# Reading a nanobody interface with a DUF2442 domain protein, variant by variant

The target is a DUF2442 domain-containing protein from Cyanophyceae: MQYPKLVSVQVLEDYVLLVEFTNQDYRKYDMERLFDVAMFAPLRNVALFRSFRIEPRGHGLVWSEEIDVSEYELWTRGEVPRVEELARTQVGSL

The starting nanobody, numbered sequentially like the target, is: QVQLVESGGGLVQVGGSLRLSCVVSGSVFSRAKVGWYRQAPGKRREMVADIDDDGDTDYAGSVKGRFTISRDNAKKTSYLQMNNVKPEDTGVYYCRLSGISTYWGQGTQVTVSS

Predicted complex (target, then binder):
Amino acid sequence: MQYPKLVSVQVLEDYVLLVEFTNQDYRKYDMERLFDVAMFAPLRNVALFRSFRIEPRGHGLVWSEEIDVSEYELWTRGEVPRVEELARTQVGSL
Amino acid sequence: QVQLVESGGGLVQVGGSLRLSCVVSGSVFSRAKVGWYRQAPGKRREMVADIDDDGDTDYAGSVKGRFTISRDNAKKTSYLQMNNVKPEDTGVYYCRLSGISTYWGQGTQVTVSS
Repeated sequence: MQYPKLVSVQVLEDYVLLVEFTNQDYRKYDMERLFDVAMFAPLRNVALFRSFRIEPRGHGLVWSEEIDVSEYELWTRGEVPRVEELARTQVGSL
Repeated sequence: QVQLVESGGGLVQVGGSLRLSCVVSGSVFSRAKVGWYRQAPGKRREMVADIDDDGDTDYAGSVKGRFTISRDNAKKTSYLQMNNVKPEDTGVYYCRLSGISTYWGQGTQVTVSS
């Protein structure tokens, strides 16, 4: 099974990401679940958290050389967003 | 600490076979996807094959039917069996471990000669 890659990522609220994949599906992922892991603890700083970048070719999100989350984690452990959550982001885009 | 060590690369004749291994140290292997990538000189690194933690596989079209990826969770090892190799298979082969975060090995050189 080929896993889709990241296309876009935005913050829904607090530390919750809305992730768009190449297969046109979405996942939401709450990064706060990782903050008890030492390598992710710096992301409690909201400015740092919001500074993520998508790795070229969509293989993950990167905050620094030491802080990243793979597309595999975002896809397999993310939740399918509700329709109203998707509509909210499209309103922001319009 | 997570470390990935590739081995098994070398010189192989066109049409020949080679088996690469990726040994992973650390506890993350059993819950991670393992991928093999390659990079030829002057080209970008490309996916060759991957295998998820349920054992499901995927292959690049250029190697499908010739290469087989497998994993042994007890040995924390992934294998890439390369059969019927072609000159375009030449490159540095990298193991990628995709758990919560991504880890890369240092790579092993494969050179296909005619």

All structures and changes in binding described here come from prediction, and none has been measured.

## Around the target's Y3, E71 and Y72

The first variant combines D52N in CDR2 with R96Y in CDR3, and is predicted to bind about as well as the starting sequence, which remains the parent. N52 keeps the aspartate's hydrogen bond to target Y3, so that bond needs no charge, although packing on Y3 is lost. Y96 makes no lasting contact, giving up the arginine's salt bridge to target E71 and its hold on H59. New hydrogen bonds from binder Y37 and S101 may compensate.

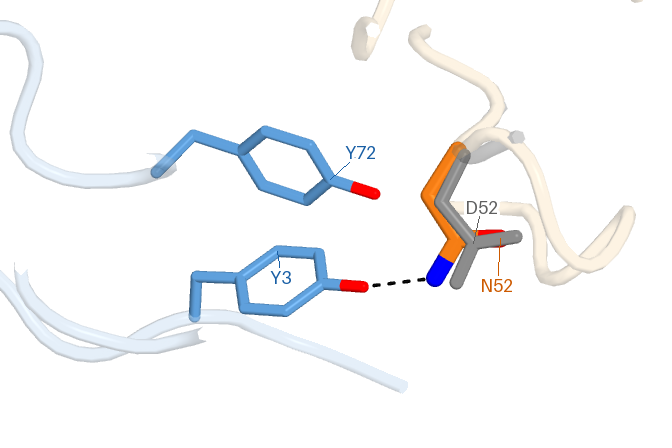
D52N beside target Y3 and Y72, with the old side chain in gray, the new one in orange and target residues in blue. Throughout, dashed lines are the polar contacts of just the one model drawn; some don't hold up in repeat predictions, and the text doesn't count them.

S98D, in CDR3, leaves predicted affinity essentially unchanged and is not kept. Serine only grazes target S70 and Y72, whereas aspartate rests against Y72. That gain may be offset elsewhere, since binder K33 loses its salt bridge to target E71 and the binder's contacts with H59 thin out.

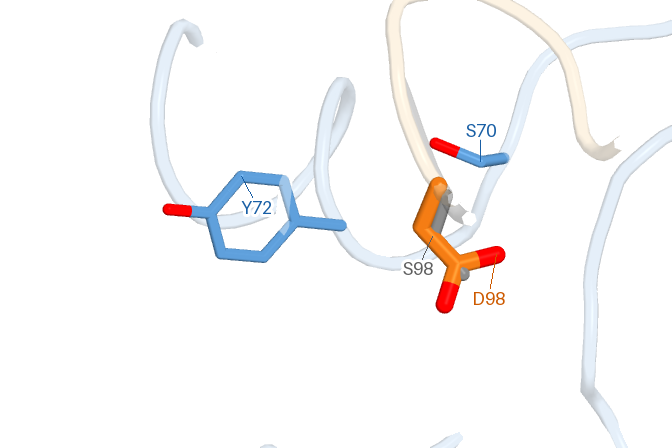
S98D with target S70 and Y72.

Next come K33L, G55D and R96N, which together are expected to enhance affinity and become the parent sequence. In CDR1, K33 pairs with target E71 but also sits near the like-charged K5. Leucine sheds both interactions and keeps the packing on target Y3 and Y72, plausibly a better match for those rings. Neither D55 nor N96 holds a steady contact, while binder D53 gains a salt bridge to target R77. No single change can take the credit.

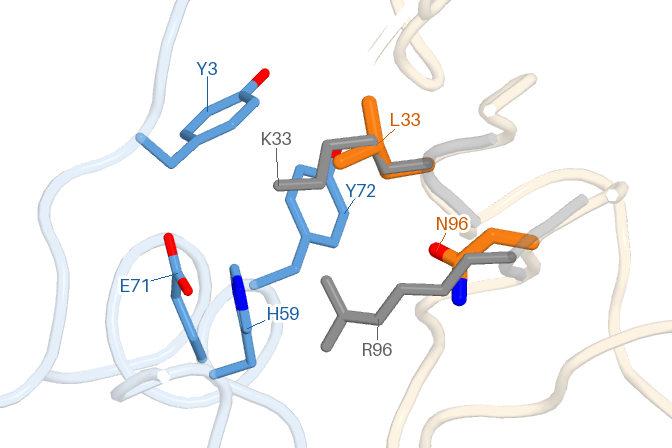
K33L and R96N with target Y3, H59, E71 and Y72.

With L33F, D50H in CDR2 and I100L in CDR3, the modelled interface deteriorates sharply, and the parent sequence stays. No reliable pose emerges, so there are no new contacts to read. In the parent, L33 lies against the target's tyrosines, D50 brushes M1, and I100 nestles against L34, F40 and E73. Altering both hydrophobic contacts may be too much, but the cause is unresolved.

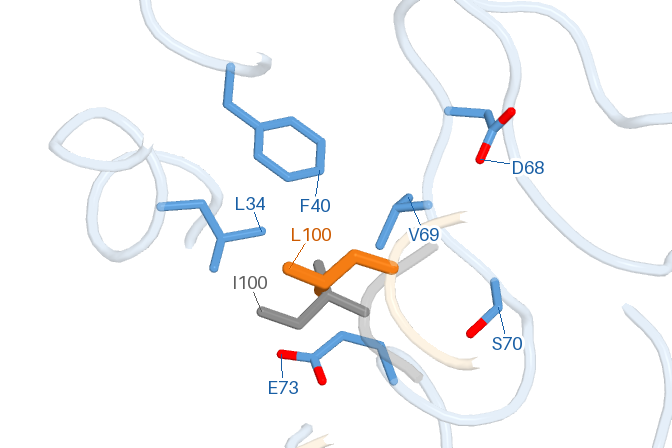
I100L with target L34, F40, D68, V69, S70 and E73.

A variant carrying R31T in CDR1 and N96R comes out ahead in the prediction and is carried forward. Threonine, which just reaches target Y72, removes a positive charge from beside target R77. The restored R96 again forms a salt bridge with E71, packs on H59 and hydrogen-bonds to its backbone. Both changes make electrostatic sense, even though binder D53 loses its pairing with R77.

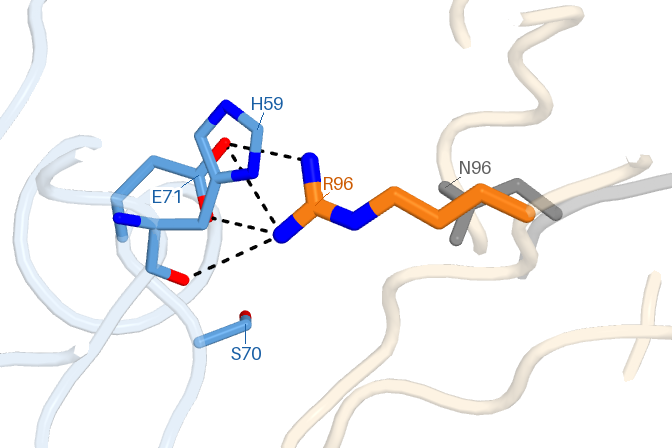
N96R with target H59, S70 and E71.

T31R plus the CDR2 change D58N performs on a par with the parent sequence in silico and is set aside. R31 is back near target R77. N58 hydrogen-bonds to the backbone of target M1, whereas aspartate bonds to that of Q2 and packs on both residues. Unless N58 masks a penalty, this suggests that restoring R96 mattered more than removing R31.

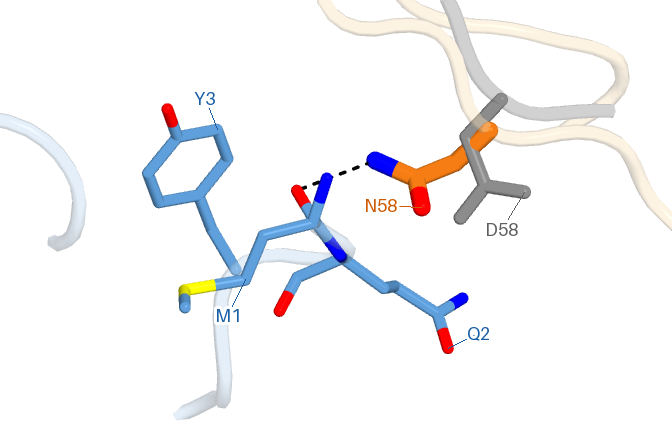
D58N with target M1, Q2 and Y3.

## CDR3 along the D68–S70 strand, and the neighbouring loops

Combining D50E with the CDR3 changes S101D and T102I is expected to reduce affinity greatly, so none is retained. S101 hydrogen-bonds to the backbone of target D68. Aspartate loses that bond and, while packing on M39 and D68, sets one carboxylate beside another. E50 reaches past the aspartate's slight contact with Q2 to pair with target K5, but also approaches the acidic E71. I102 keeps the backbone bond to D68 and adds packing on S70. Charge repulsion is a plausible cause, though the changes cannot be separated.

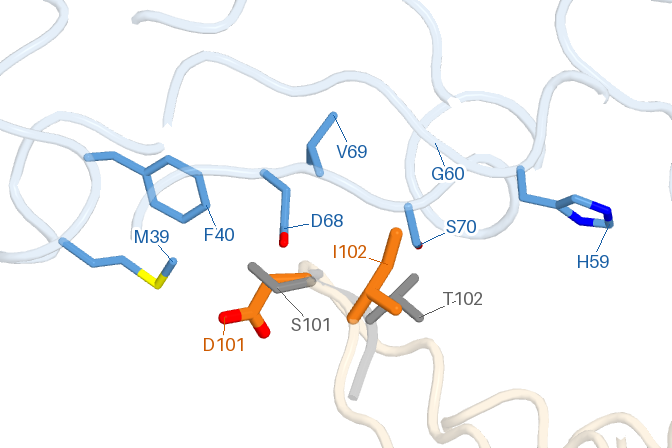
S101D and T102I with target M39, F40, H59, G60, D68, V69 and S70.

G99K, in CDR3, makes no appreciable difference to predicted binding, and glycine stays. Either residue hydrogen-bonds to target S70 through its backbone, and the lysine side chain finds no partner. The position evidently has room for a side chain, presumably facing away from the target.

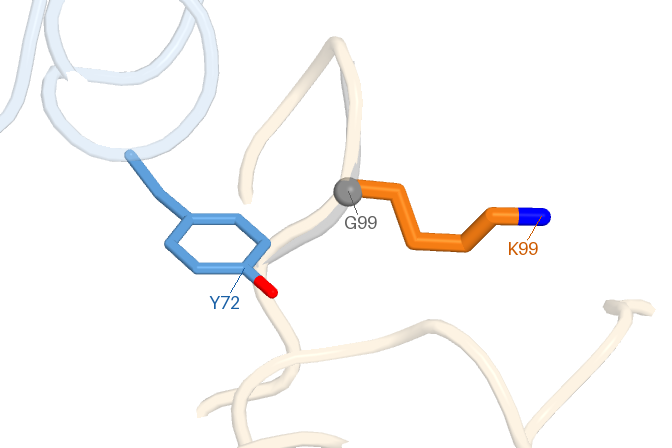
G99K with target Y72.

The variant with A32F in CDR1 and D52F underperforms in silico and is dropped. A32 lightly touches target Y72, but F32 makes no sustained contact. F52 still packs on target Y3, yet cannot form the hydrogen bond that both aspartate and asparagine supply. The extra aromatic surface seems to buy nothing while costing a polar interaction.

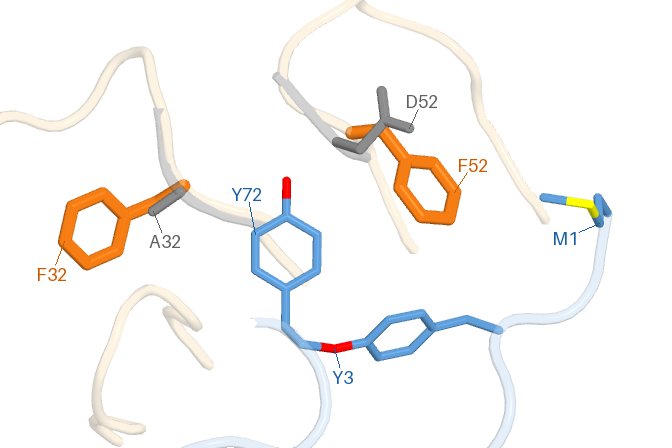
D52F and A32F with target M1, Y3 and Y72.

S98I together with I100V falls far behind in the prediction, leaving the parent sequence in place. V100 keeps the isoleucine's partners, target L34, F40 and E73, and its backbone bonding to S70, though a smaller side chain may fill the site less well. I98 presses on Y72, which serine hardly reaches. Meanwhile binder D52 and D53 lose their hydrogen bonds to Y3 and Y72, hinting that added bulk at 98 displaces CDR2.

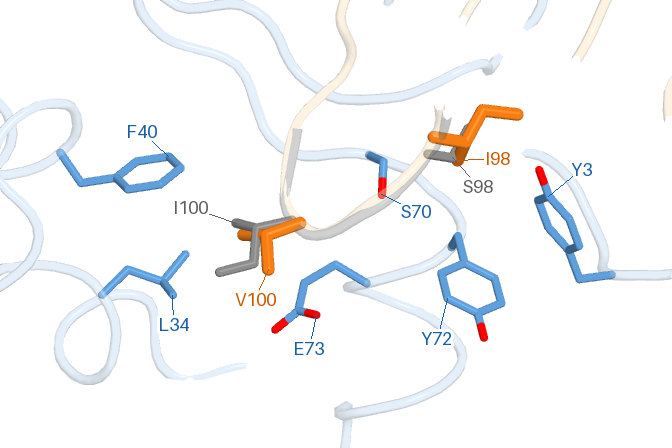
I100V and S98I with target Y3, L34, F40, S70, Y72 and E73.

T102R alone is predicted to bind much worse and is discarded. Threonine contributes a backbone hydrogen bond to target D68. Arginine trades this for salt bridges to E55 and D68, a bond to the H59 backbone, and packing on E55, G60 and S70. However, binder Y37 and R96 both stop packing on H59. The long side chain may intrude on their space, and its new contacts are no guarantee of a better interface.

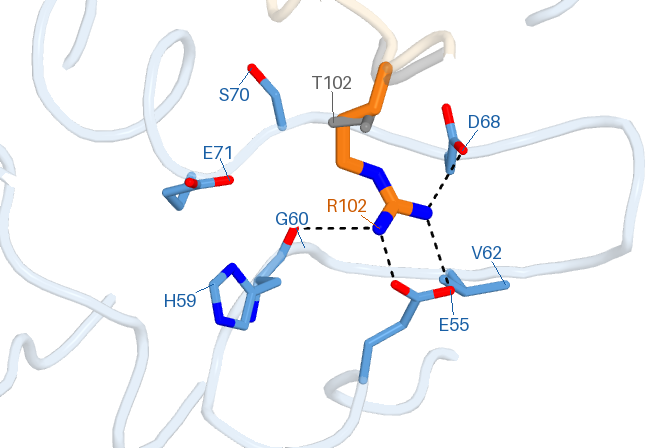
T102R with target E55, H59, G60, V62, D68, S70 and E71.

I100Y is expected to reduce affinity, so isoleucine remains. Tyrosine touches the same target residues, L34, F40 and E73, and preserves the backbone bonding to S70. The contacts therefore don't explain the loss, although a large ring with a hydroxyl may fit this mostly hydrophobic site less snugly.

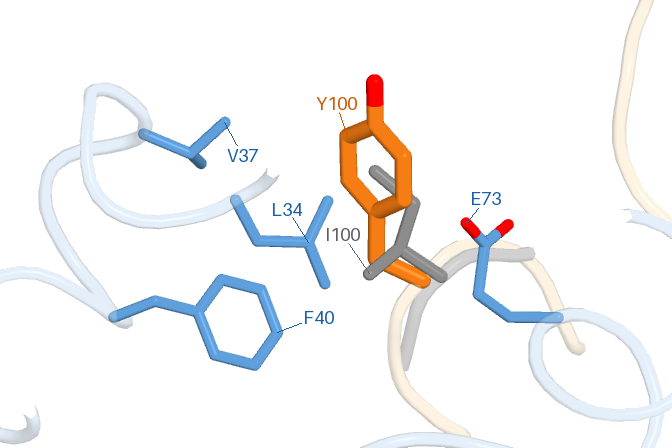
I100Y with target L34, V37, F40 and E73.

With T102H, the modelled interface deteriorates severely, and the change is not adopted. Histidine keeps the threonine's backbone bond to target D68, packs on S70, and hydrogen-bonds to E71 and the H59 backbone. Binder R96 loses its own bond to that backbone, and Y37 comes off H59. As with arginine, a larger residue at 102 appears to crowd its neighbours.

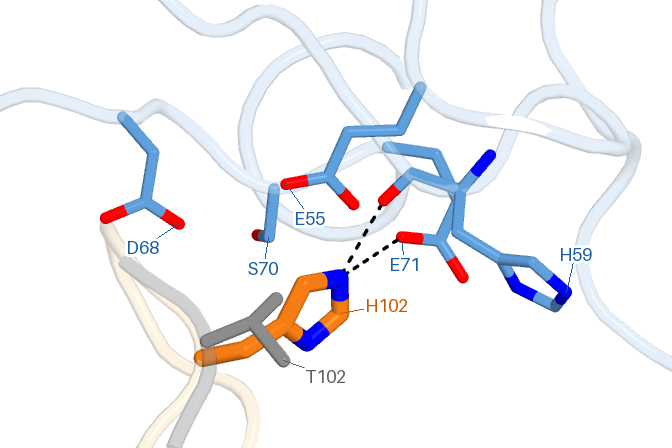
T102H with target E55, H59, D68, S70 and E71.

## The tyrosine patch and the target's N-terminus

S98V comes out behind in the prediction, and the parent sequence is unchanged. Valine turns serine's glancing contact with target Y72 into real packing, but binder D52 and D53 lose their hydrogen bonds to Y3 and Y72, just as in the variant containing I98. Since aspartate is tolerated here, the likely problem is branching right next to the backbone, which valine and isoleucine share.

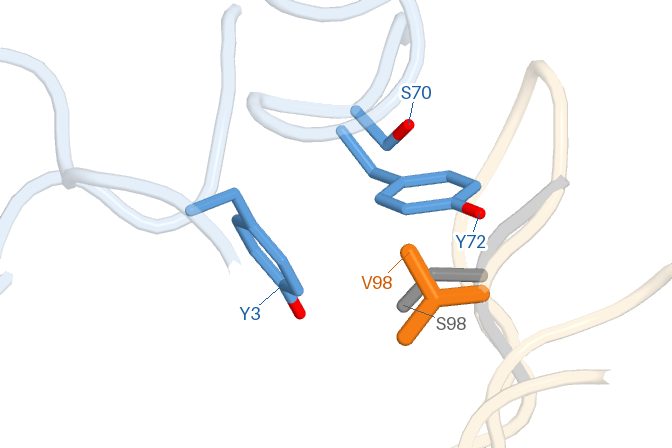
S98V with target Y3, S70 and Y72.

D58E also underperforms in silico and is left out. Aspartate packs on target M1 and Q2 and hydrogen-bonds to the Q2 backbone, while glutamate retains only the M1 packing. Binder Y37 also slips off H59. With asparagine tolerated in an earlier pair of changes, reach seems to matter more than charge at this position.

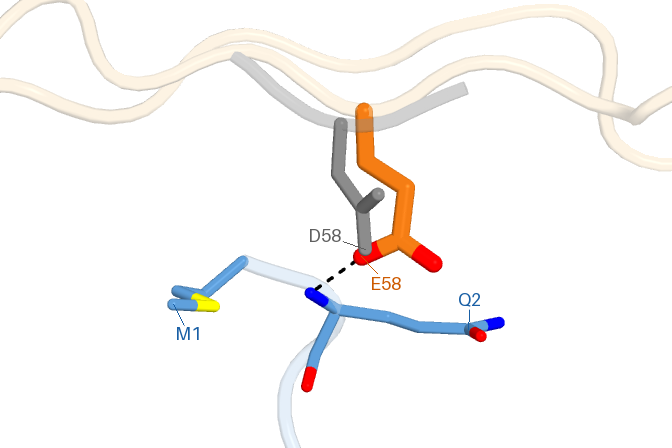
D58E with target M1 and Q2.

A variant combining L33I, D52H and R96K is predicted to bind far worse and is not pursued. It yields no dependable docked structure, so the loss cannot be traced to particular contacts. In the parent sequence, L33 packs on target Y3 and Y72, D52 hydrogen-bonds to Y3, and R96 engages H59 and E71. Even swaps that conserve hydrophobicity or charge may alter the geometry too much when made together.

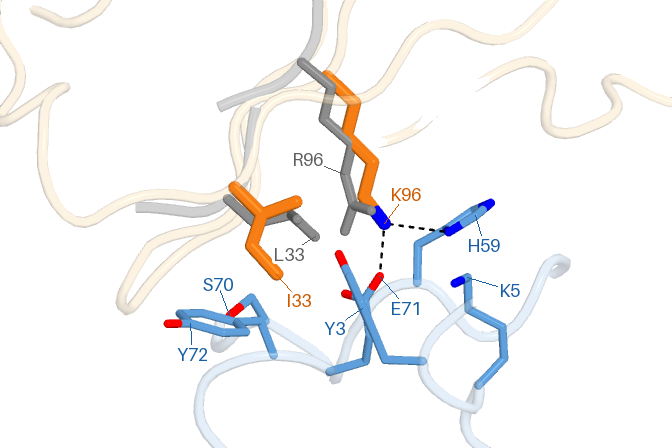
R96K and L33I with target Y3, K5, H59, S70, E71 and Y72.

## CDR3 beside S70 and Y72

G99T outperforms the parent sequence in silico and replaces it. Threonine keeps the glycine's backbone bond to target S70 and adds no contact of its own. Elsewhere, the backbones of binder T31 and D56 gain hydrogen bonds to target Y72 and Q2, while D53 loses its bond to Y72. Because lysine brought no benefit, simply replacing glycine is apparently not enough. Threonine's preference for an extended backbone may steady the loop along the target strand.

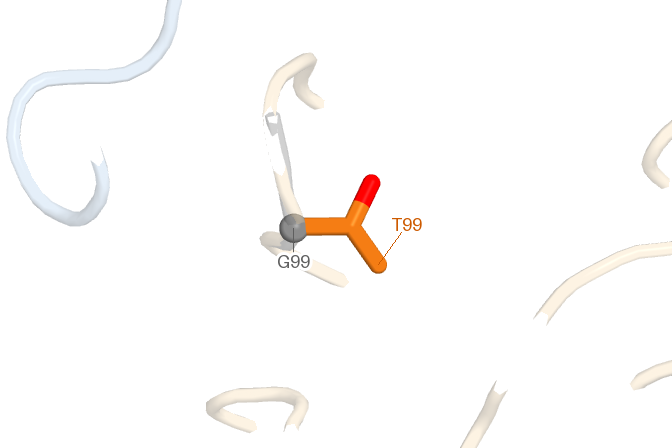
G99T, with no target residue near enough to be drawn.

S98A is expected to enhance affinity and is kept. In this parent sequence, serine already packs on target Y72, and alanine does the same, while binder Y37 gains a hydrogen bond to H59. A methyl group plausibly suits the ring better than a hydroxyl does, without the branching of valine or isoleucine.

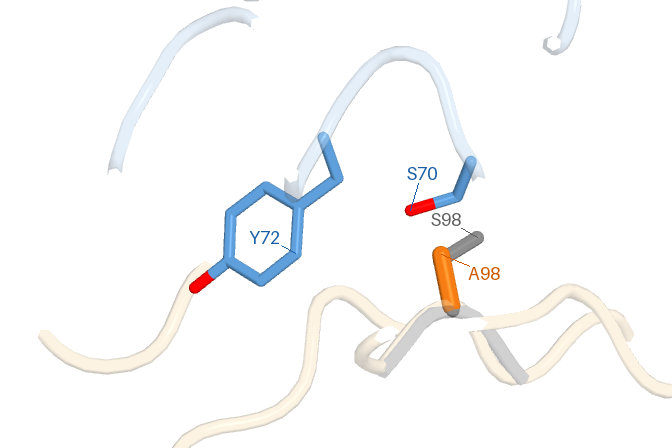
S98A with target S70 and Y72.

## What the target wants from a binder

The best design carries R31T, K33L, G55D, S98A and G99T. It is predicted to bind far better than the starting nanobody, with a confidently modelled interface.

Its sequence is: QVQLVESGGGLVQVGGSLRLSCVVSGSVFSTALVGWYRQAPGKRREMVADIDDDDDTDYAGSVKGRFTISRDNAKKTSYLQMNNVKPEDTGVYYCRLATISTYWGQGTQVTVSS

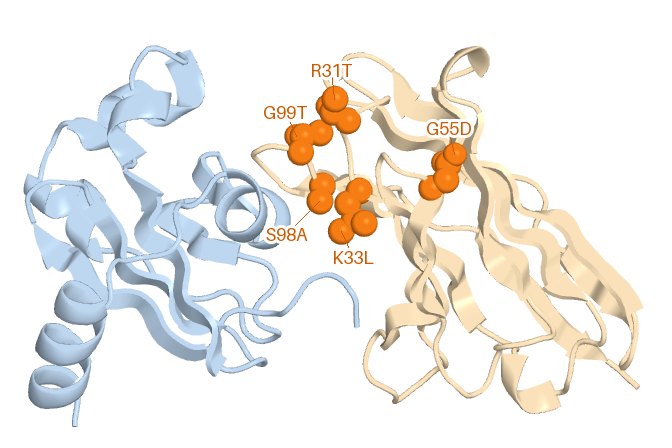
The final complex, with the target in pale blue, the binder in pale orange and side chains that differ from the start as orange spheres.

The predictions favor a CDR3 whose residues 99 to 102 hydrogen-bond along the target's D68–S70 strand. Threonine does best of the residues tried at 99, and isoleucine at 100, against target L34, F40 and E73. Binder positions 101 and 102 seem best left small and polar, as serine and threonine.

At target Y3 and Y72, the models favor modest hydrophobic side chains, L33 and A98, with a hydrogen-bonding partner for Y3 such as binder D52. Binder R96 and framework Y37 hold the region around target H59 and E71, and a short polar residue such as binder D58 suits the target's N-terminus. The contributions of T31 and D55 remain uncertain.

The predictions argue against valine or isoleucine at binder position 98, tyrosine at 100, large side chains at 102 and glutamate at 58. Less firmly, they discourage new acidic residues beside target D68 or E71. Against this target, preserving the fit of neighbouring residues appears to count for more than adding contacts.